Scientist: A loop phenylalanine stands out at this site on GL26068, a protein from the obscura group.

The target sequence is MGTVFWICWFFLLSMSKDVRTERNFRFVLDEIIVSSCDPDFIETFEFQISQINNRSYVDSQMVLKRTVDSVGAHATLDFAKENSKKMRLYDVQVDACLFLGDRHRNRLFSMYAKGLKKHSNLSCPFKANFNYTMDKMYVDEEEFPTFVPFGSFRSVVEYLHNDGIGARTVTRGRFIPRT

The starting minibinder is GSLKLVVNADDGDDAPWDLEVVVKIFIVDEGLRDNDIELRVDLKKDGDDDYTLTLKATIDGKEASVEKKGKRKEFSAEAVAEALEELVDKAEAQ

Structure prediction before any mutation:
């Protein structure tokens, strides 16, 4: 009994380090909408999604009218399995500069922060009249848990400055079967 | 159906994933939204690299609990999901 248990442990450890399990799903971004934008704070805030070789890529531009030392971010994520009621997966408030600078132990936040650092010139403090860009950011499906069901998600991020909403984005996407 | 969920992670910074998110994905995946669920999930640090995962649930009035001990890296999202499946099976067996 112990020998069988030990062998099972070896397989689990090897698969987690040496062999990646291909997910049975593909991650698709359908849209990113800037639903509001404070014109006294933001000059440009735009997103574009491209679908290339069955992968969603995001390009973005942000130009601020004012230098800021810190921007709060209030982020929510709702997920719904096919034809099911949505569930709120997270509802968090973070400081954007701490988010960009801190090592995250949360898998989802770590994955997002790593992508931002790799694909953008975002850094704090955020400078007025500076061209912040994000170039072909994407998410690798292997970064998600293996048991994520097929379904759709909706994320809302509100960027907070001076006790008000400086900008608001809505992101929609799906987890669909891998063909 | 209803869900009352309490998730606590000691030094949540040590977990490689958000425990609450993993639990919620599990609930969605298992199709438990029609059930009345009270669920407490605790990941407690017992030592330098020793953790205890404690799951306590009432599912449609049936109580169950599961406890797992291990090293930090043993508590992957999949390992938590397996423990939750055991919890549901125990509750259904009541």
């Amino acid at each position: 009994m112990g020998t069988v248990f030990w062998i099972c442990w070896f397989f689990l450890l090897s698969m987690s380090k040496d062999v990646r399990t291909e997910r049975n799903f593909r991650f698709v971004l359908d849209e990113i909408i800037v639903s509001s934008c404070d014109p006294d704070f933001i000059e440009t805030f735009e997103f574009q999604i491209s679908q290339i070789n069955n992968r969603s890529y995001v390009d973005s531009q942000m130009v601020l009218k004012r230098t800021v030392d810190s921007v709060g971010a209030h982020a929510t994520l709702d997920f719904a399995k096919e034809n099911s009621k949505k569930m709120r997966l997270y509802d968090v408030q973070v400081d954007a500069c701490l988010f960009l600078g801190d090592r995250h132990r949360n898998r989802l936040f770590s994955m997002y922060a790593k992508g931002l650092k790799k694909h953008s010139n975002l850094s704090c403090p955020f400078k007025a009249n500076f061209n912040y860009t994000m170039d072909k950011m994407y998410v690798d499906e292997e970064e998600f848990p293996t048991f994520v069901p097929f379904g759709s998600f909706r994320s809302v991020v509100e960027y907070l400055h001076n006790d008000g909403i400086g900008a608001r984005t809505v992101t929609r996407g799906r987890f669909i079967p891998r063909t | 159906g209803s869900l009352k969920l309490v998730v606590n992670a000691d030094d949540g910074d040590d977990a490689p994933w958000d425990l609450e998110v993993v639990v919620k994905i599990f609930i969605v995946d298992e199709g438990l939204r029609d059930n009345d669920i009270e669920l407490r999930v605790d990941l407690k640090k017992d030592g330098d690299d020793d953790y205890t995962l404690t799951l306590k649930a009432t599912i449609d009035g049936k109580e169950a609990s599961v406890e797992k001990k291990g090293k930090r890296k043993e508590f992957s999202a999949e390992a938590v999901a397996e423990a939750l499946e055991e919890l549901v099976d125990k509750a259904e067996a009541q």

Colleague: That is target F147, which both binder helices touch. All structures and outcomes here are computed, with no experiment behind them. Each step changes the reference, the best binder so far.

Scientist: How does E74T+A77D alter recognition of the target?

Colleague: Predicted recognition improves, making this the reference. In helix 2, D77 keeps alanine's packing on target P145 and F147 and adds a salt bridge to R107. Loop position 74 makes no steady contact either way. The charge pairing plausibly helps, but the pose also shifts and neither change is isolated.

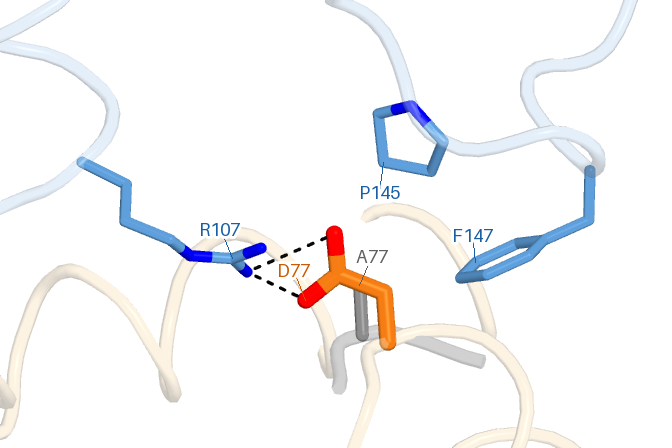
A77D beside target R107, P145 and F147, with the old side chain gray, the new orange and the target blue. In every panel, a dashed line is a polar contact in that particular model; a bond that most other predictions lack is treated as absent in the text.

Scientist: Is V21I worse than the reference?

Colleague: No, predicted binding is about equal, so valine stays. In helix 1 it rests against target L89 and Y90, whereas the larger isoleucine only grazes them and L108.

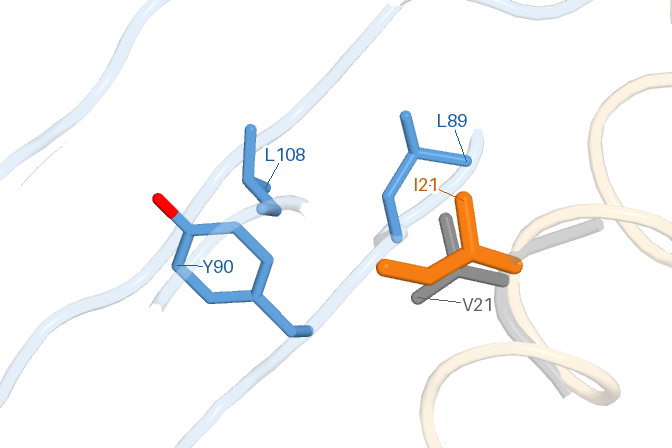
V21I with target L89, Y90 and L108.

Scientist: What does D77L+E78N do to the bound state?

Colleague: It is predicted to be greatly destabilised. Leucine cannot form the salt bridge to target R107 and scarcely reaches P145 and F147. Binder N78 keeps the hydrogen bond to target T146's backbone but loses the one to its side chain.

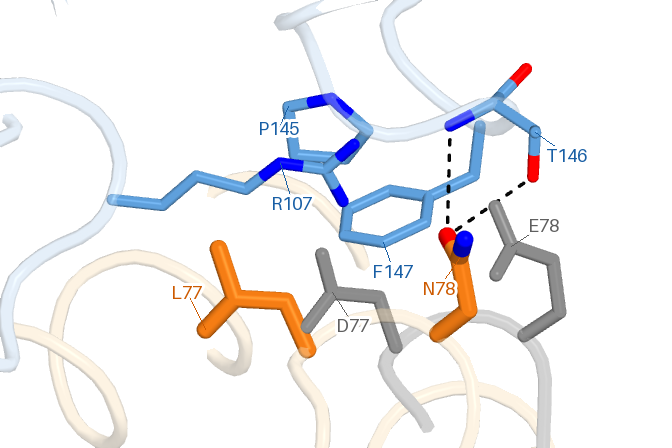
D77L+E78N with target R107, P145, T146 and F147.

Scientist: Is R33Y+E78R better, worse or the same?

Colleague: Far worse, by prediction. The loop tyrosine bonds to the backbone of target K85 instead of K86, and R78 loses glutamate's hydrogen bonds to target T146. Binder W17 also loses packing.

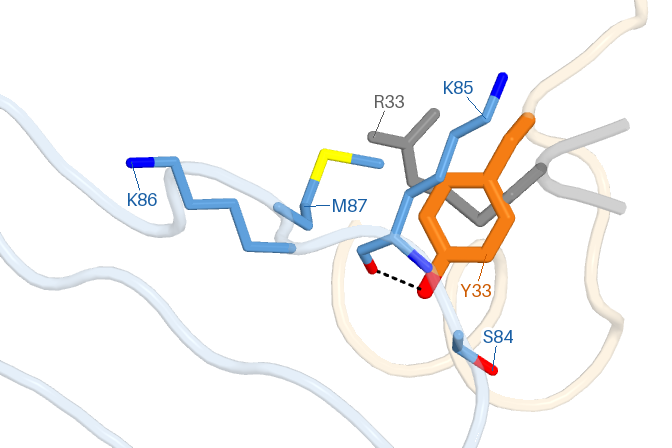
R33Y with target S84, K85, K86 and M87.

Scientist: How does W17S+E78T affect recognition?

Colleague: Modelled recognition improves, and both changes carry forward. Serine gives up tryptophan's packing on target Y90, N106, L108 and F109, while threonine only brushes T146. However, binder P16 gains contacts with target Y90 and N106, and binder D18 bonds to target R107's backbone. Perhaps a smaller residue lets the loop settle closer.

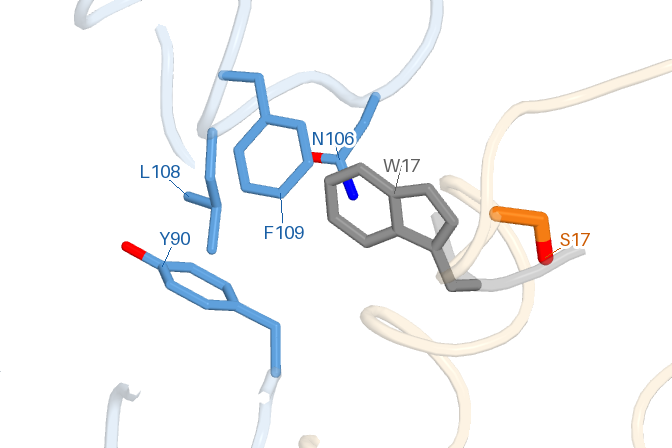
W17S with target Y90, N106, L108 and F109.

Scientist: Does D14E+D77N bind less well than the reference?

Colleague: Yes, far less well in the prediction, which finds no reliable pose. Binder loop residue D14 only skims target H104, so removing the charge that pairs with target R107 seems the likelier cause.

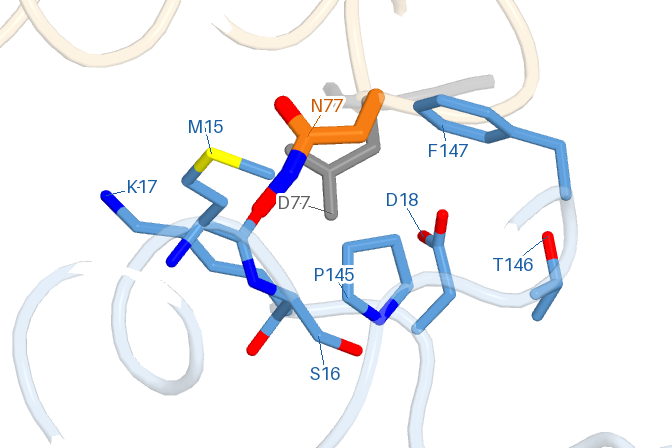
D77N in an uncertain pose near target M15, S16, K17, D18, P145, T146 and F147.

Scientist: How would you describe the bound state with F26N+R33A?

Colleague: Strongly destabilised in the model, with no trustworthy placement. In the reference, F26 lies against target F147, while R33 packs along target K85 and M87 and bonds to K86's backbone. Shrinking both probably removes support from separate parts of the site.

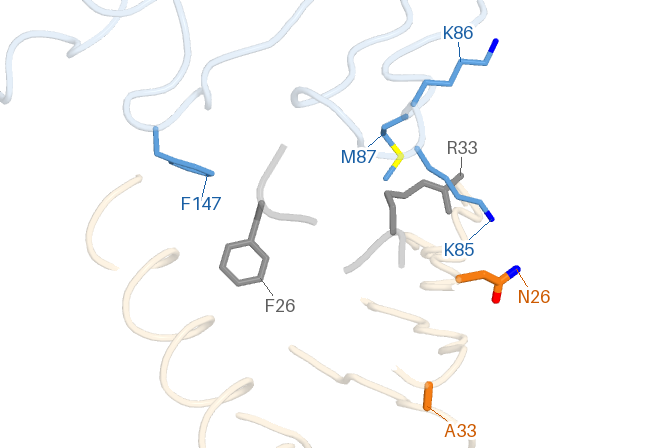
F26N+R33A laid onto the earlier pose, with target K85, K86, M87 and F147.

Scientist: Where does D29T+A81L stand against the reference?

Colleague: Predicted binding is far worse. T29 retains contact with target K81 and P149, and L81 with target F147, but binder I25 and F26 lose packing. Leucine may crowd the space around target F147.

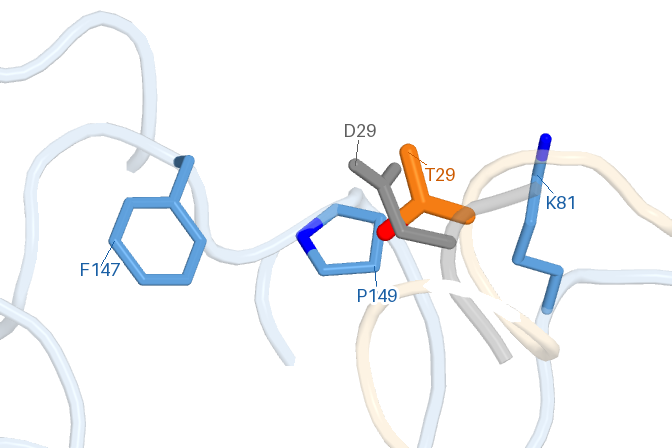
D29T with target K81, F147 and P149.

Scientist: What happens to recognition with I25F+R33K?

Colleague: It is predicted to worsen sharply. Phenylalanine newly reaches target F79 and P149, but the pose shifts and binder P16 loses target Y90 and N106. Lysine also lacks arginine's bond to target K86's backbone. Either change could be responsible.

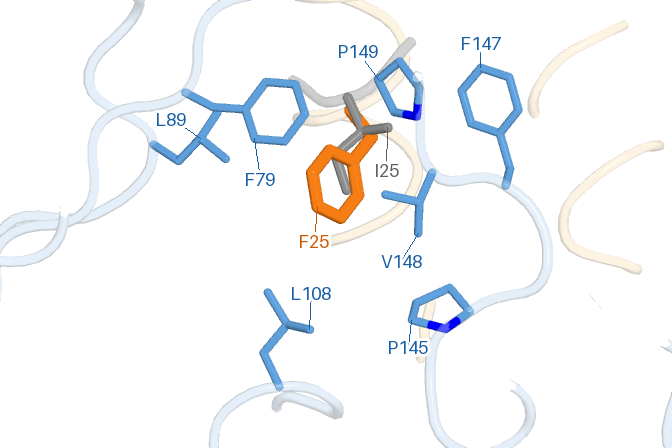
I25F with target F79, L89, L108, P145, F147, V148 and P149.

Scientist: Is V21I worse when made on the current reference?

Colleague: No, it is predicted to bind better and becomes the reference. Valine here packs only against target L108, while isoleucine also reaches L89, which binder I25 releases. The same change is neutral before W17S+E78T, so its value depends on context, possibly on room left by the tryptophan.

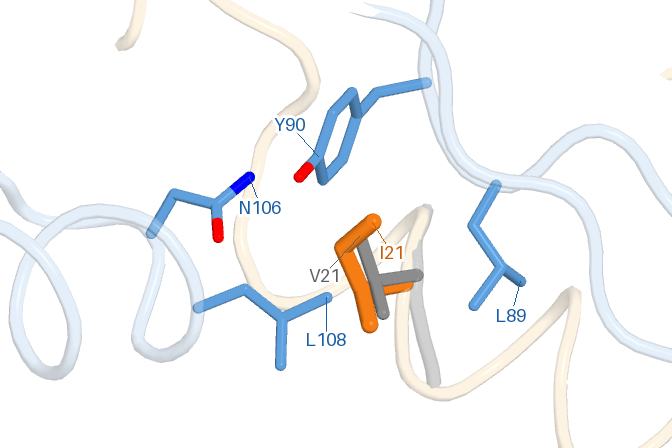
V21I with target L89, Y90, N106 and L108.

Scientist: How does G12K+I27F affect the bound state?

Colleague: The modelled complex is much less stable. Loop residue K12 finds no lasting partner where glycine grazes target R105. Phenylalanine hardly meets target M87, which isoleucine packs against, suggesting the ring fits poorly. New polar contacts from the loop do not compensate.

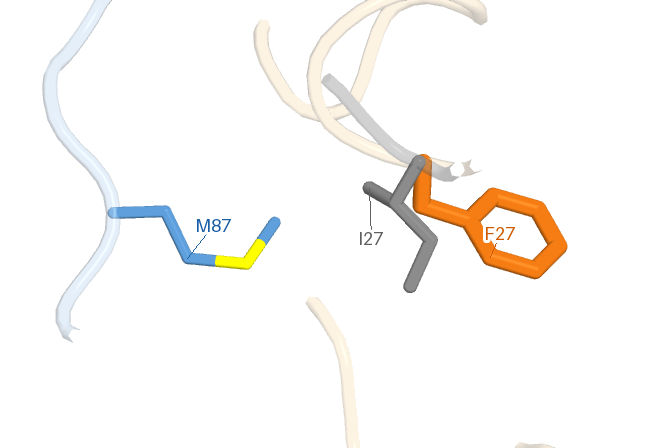
I27F with target M87.

Scientist: Is A15M+T78S better, worse or level?

Colleague: Far worse, as computed. Methionine packs against target V94 and F109, where alanine only brushes F109, and position 78 stays marginal. Elsewhere, binder I21 loses target L89, binder F26 loses target F147, and D77 loses a hydrogen bond, which may outweigh the gain.

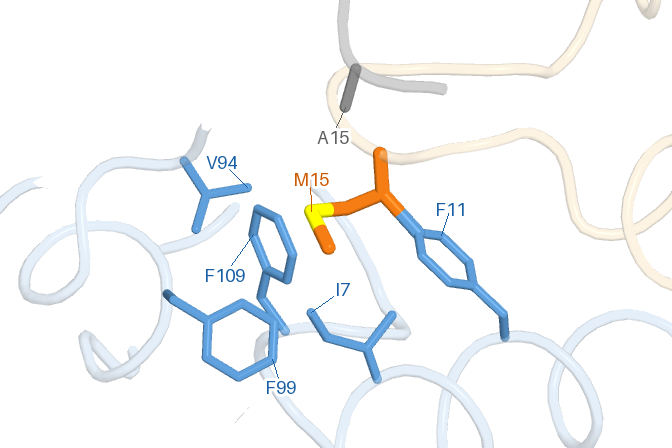
A15M with target I7, F11, V94, F99 and F109.

Scientist: How does V28T alter recognition?

Colleague: Predicted recognition worsens. This helix 1 valine nestles against target F79, K81 and M87, and threonine loses M87. The two are similar in size, so a hydroxyl probably suits this greasy patch less than a methyl.

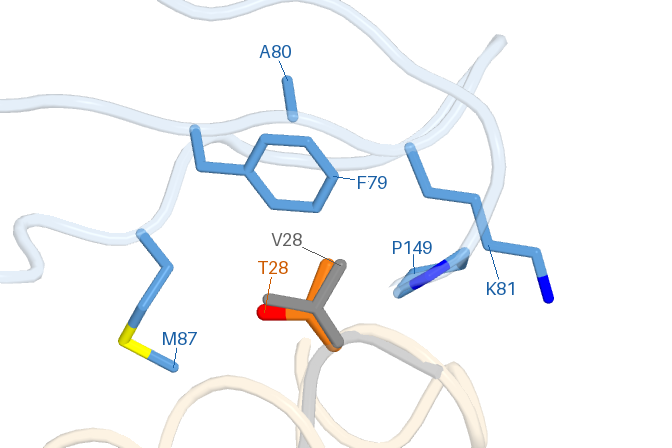
V28T with target F79, A80, K81, M87 and P149.

Scientist: Is A15V+A81I a poorer binder than the reference?

Colleague: Yes, it is expected to be much poorer. V15 packs against target V92 and F109, and I81 still meets target F147, but binder P16, I21 and I25 each lose packing. Again, enlarging these alanines may unseat other contacts.

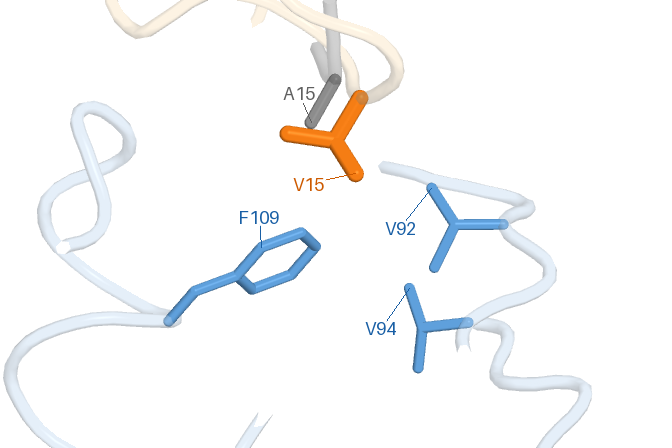
A15V with target V92, V94 and F109.

Scientist: What is the impact of K24I on the bound state?

Colleague: It is predicted to be severely destabilised, without a dependable pose. From helix 1, lysine lies along target M87 and L89 and hydrogen-bonds to the backbone of R88 and L89. Isoleucine has neither that reach nor the amino group, which likely explains the loss.

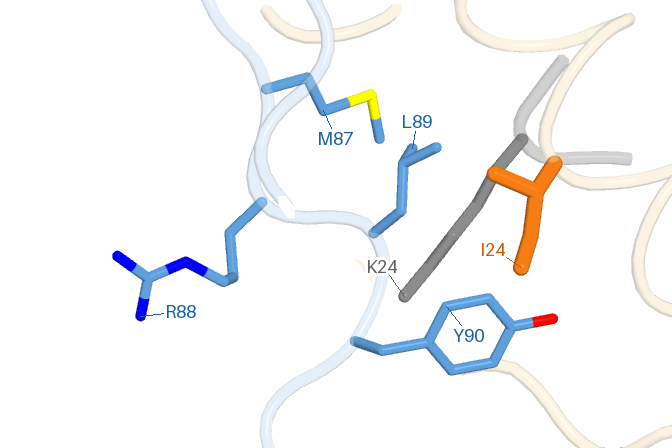
K24I with target M87, R88, L89 and Y90.

Scientist: How does K24M+V28E compare with the reference?

Colleague: Far worse in predicted binding, with no convincing placement. Methionine resembles lysine's stem but cannot donate its hydrogen bonds, and glutamate brings charge to the patch around target F79 and M87. Both could contribute.

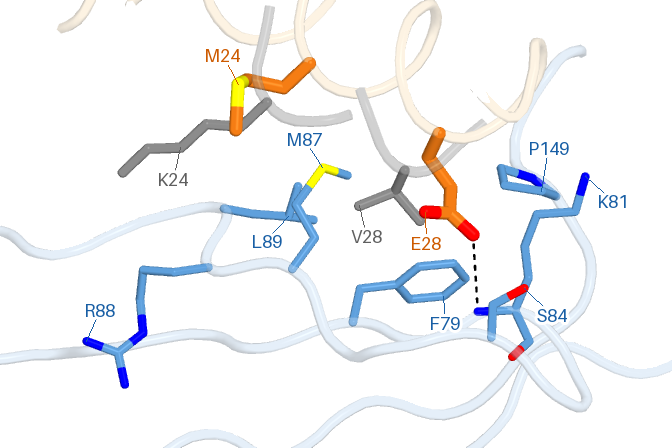
K24M+V28E with target F79, K81, S84, M87, R88, L89 and P149.

Scientist: And recognition with K24R+D77R?

Colleague: It worsens greatly in the model, and the pose is unresolved. R77 would put a positive charge near target R107. R24 keeps lysine's charge but may fit the target backbone differently; its own effect is unknown.

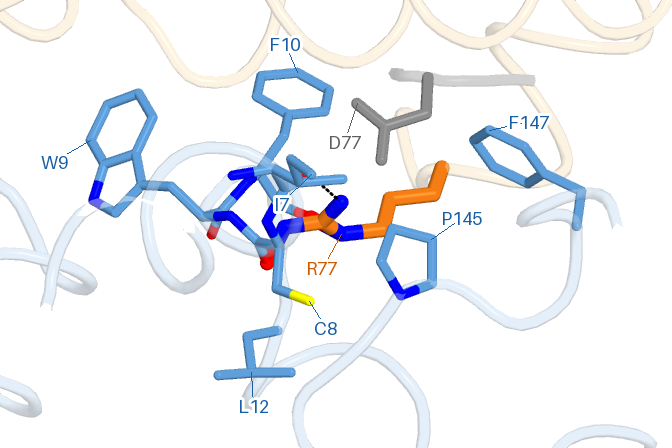
D77R in an uncertain pose near target I7, C8, W9, F10, L12, P145 and F147.

Scientist: Which design is best overall?

Colleague: The one carrying W17S+V21I+E74T+A77D+E78T. It has a confidently modelled interface and is predicted to bind far better than the start.

Its sequence is GSLKLVVNADDGDDAPSDLEIVVKIFIVDEGLRDNDIELRVDLKKDGDDDYTLTLKATIDGKEASVEKKGKRKTFSDTAVAEALEELVDKAEAQ

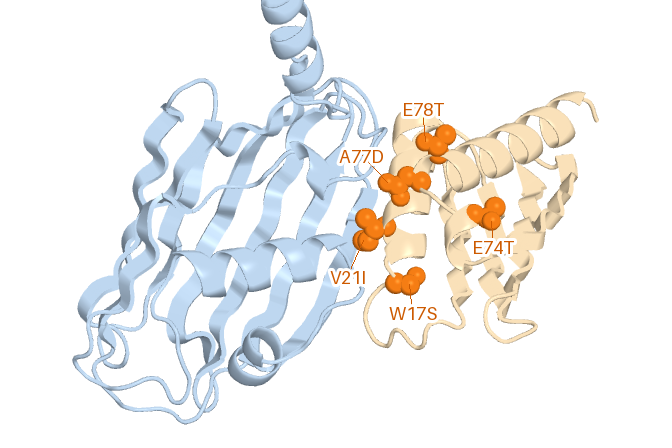
The final complex, with the target pale blue, the binder pale orange and side chains that differ from the start as orange spheres.

Scientist: So what does this target want from a binder?

Colleague: The predictions favor a hydrophobic helix face with polar anchors. Binder I21, I27 and V28 cover target L108, L89, M87 and F79, while binder V22, I25, F26 and A81 surround target F147. Lysine at binder position 24 bonds to the target's strand backbone, aspartate at 77 pairs with target R107, and arginine at 33 holds target K86's backbone. Serine at 17 is favored together with threonine at 78.

The clearest things to avoid are isoleucine at 24 and polarity at 28. Paired changes also argue, less directly, against replacing D77 or R33, enlarging A15 or A81, and putting rings at 25 or 27. A larger side chain can add contacts and still lower predicted binding.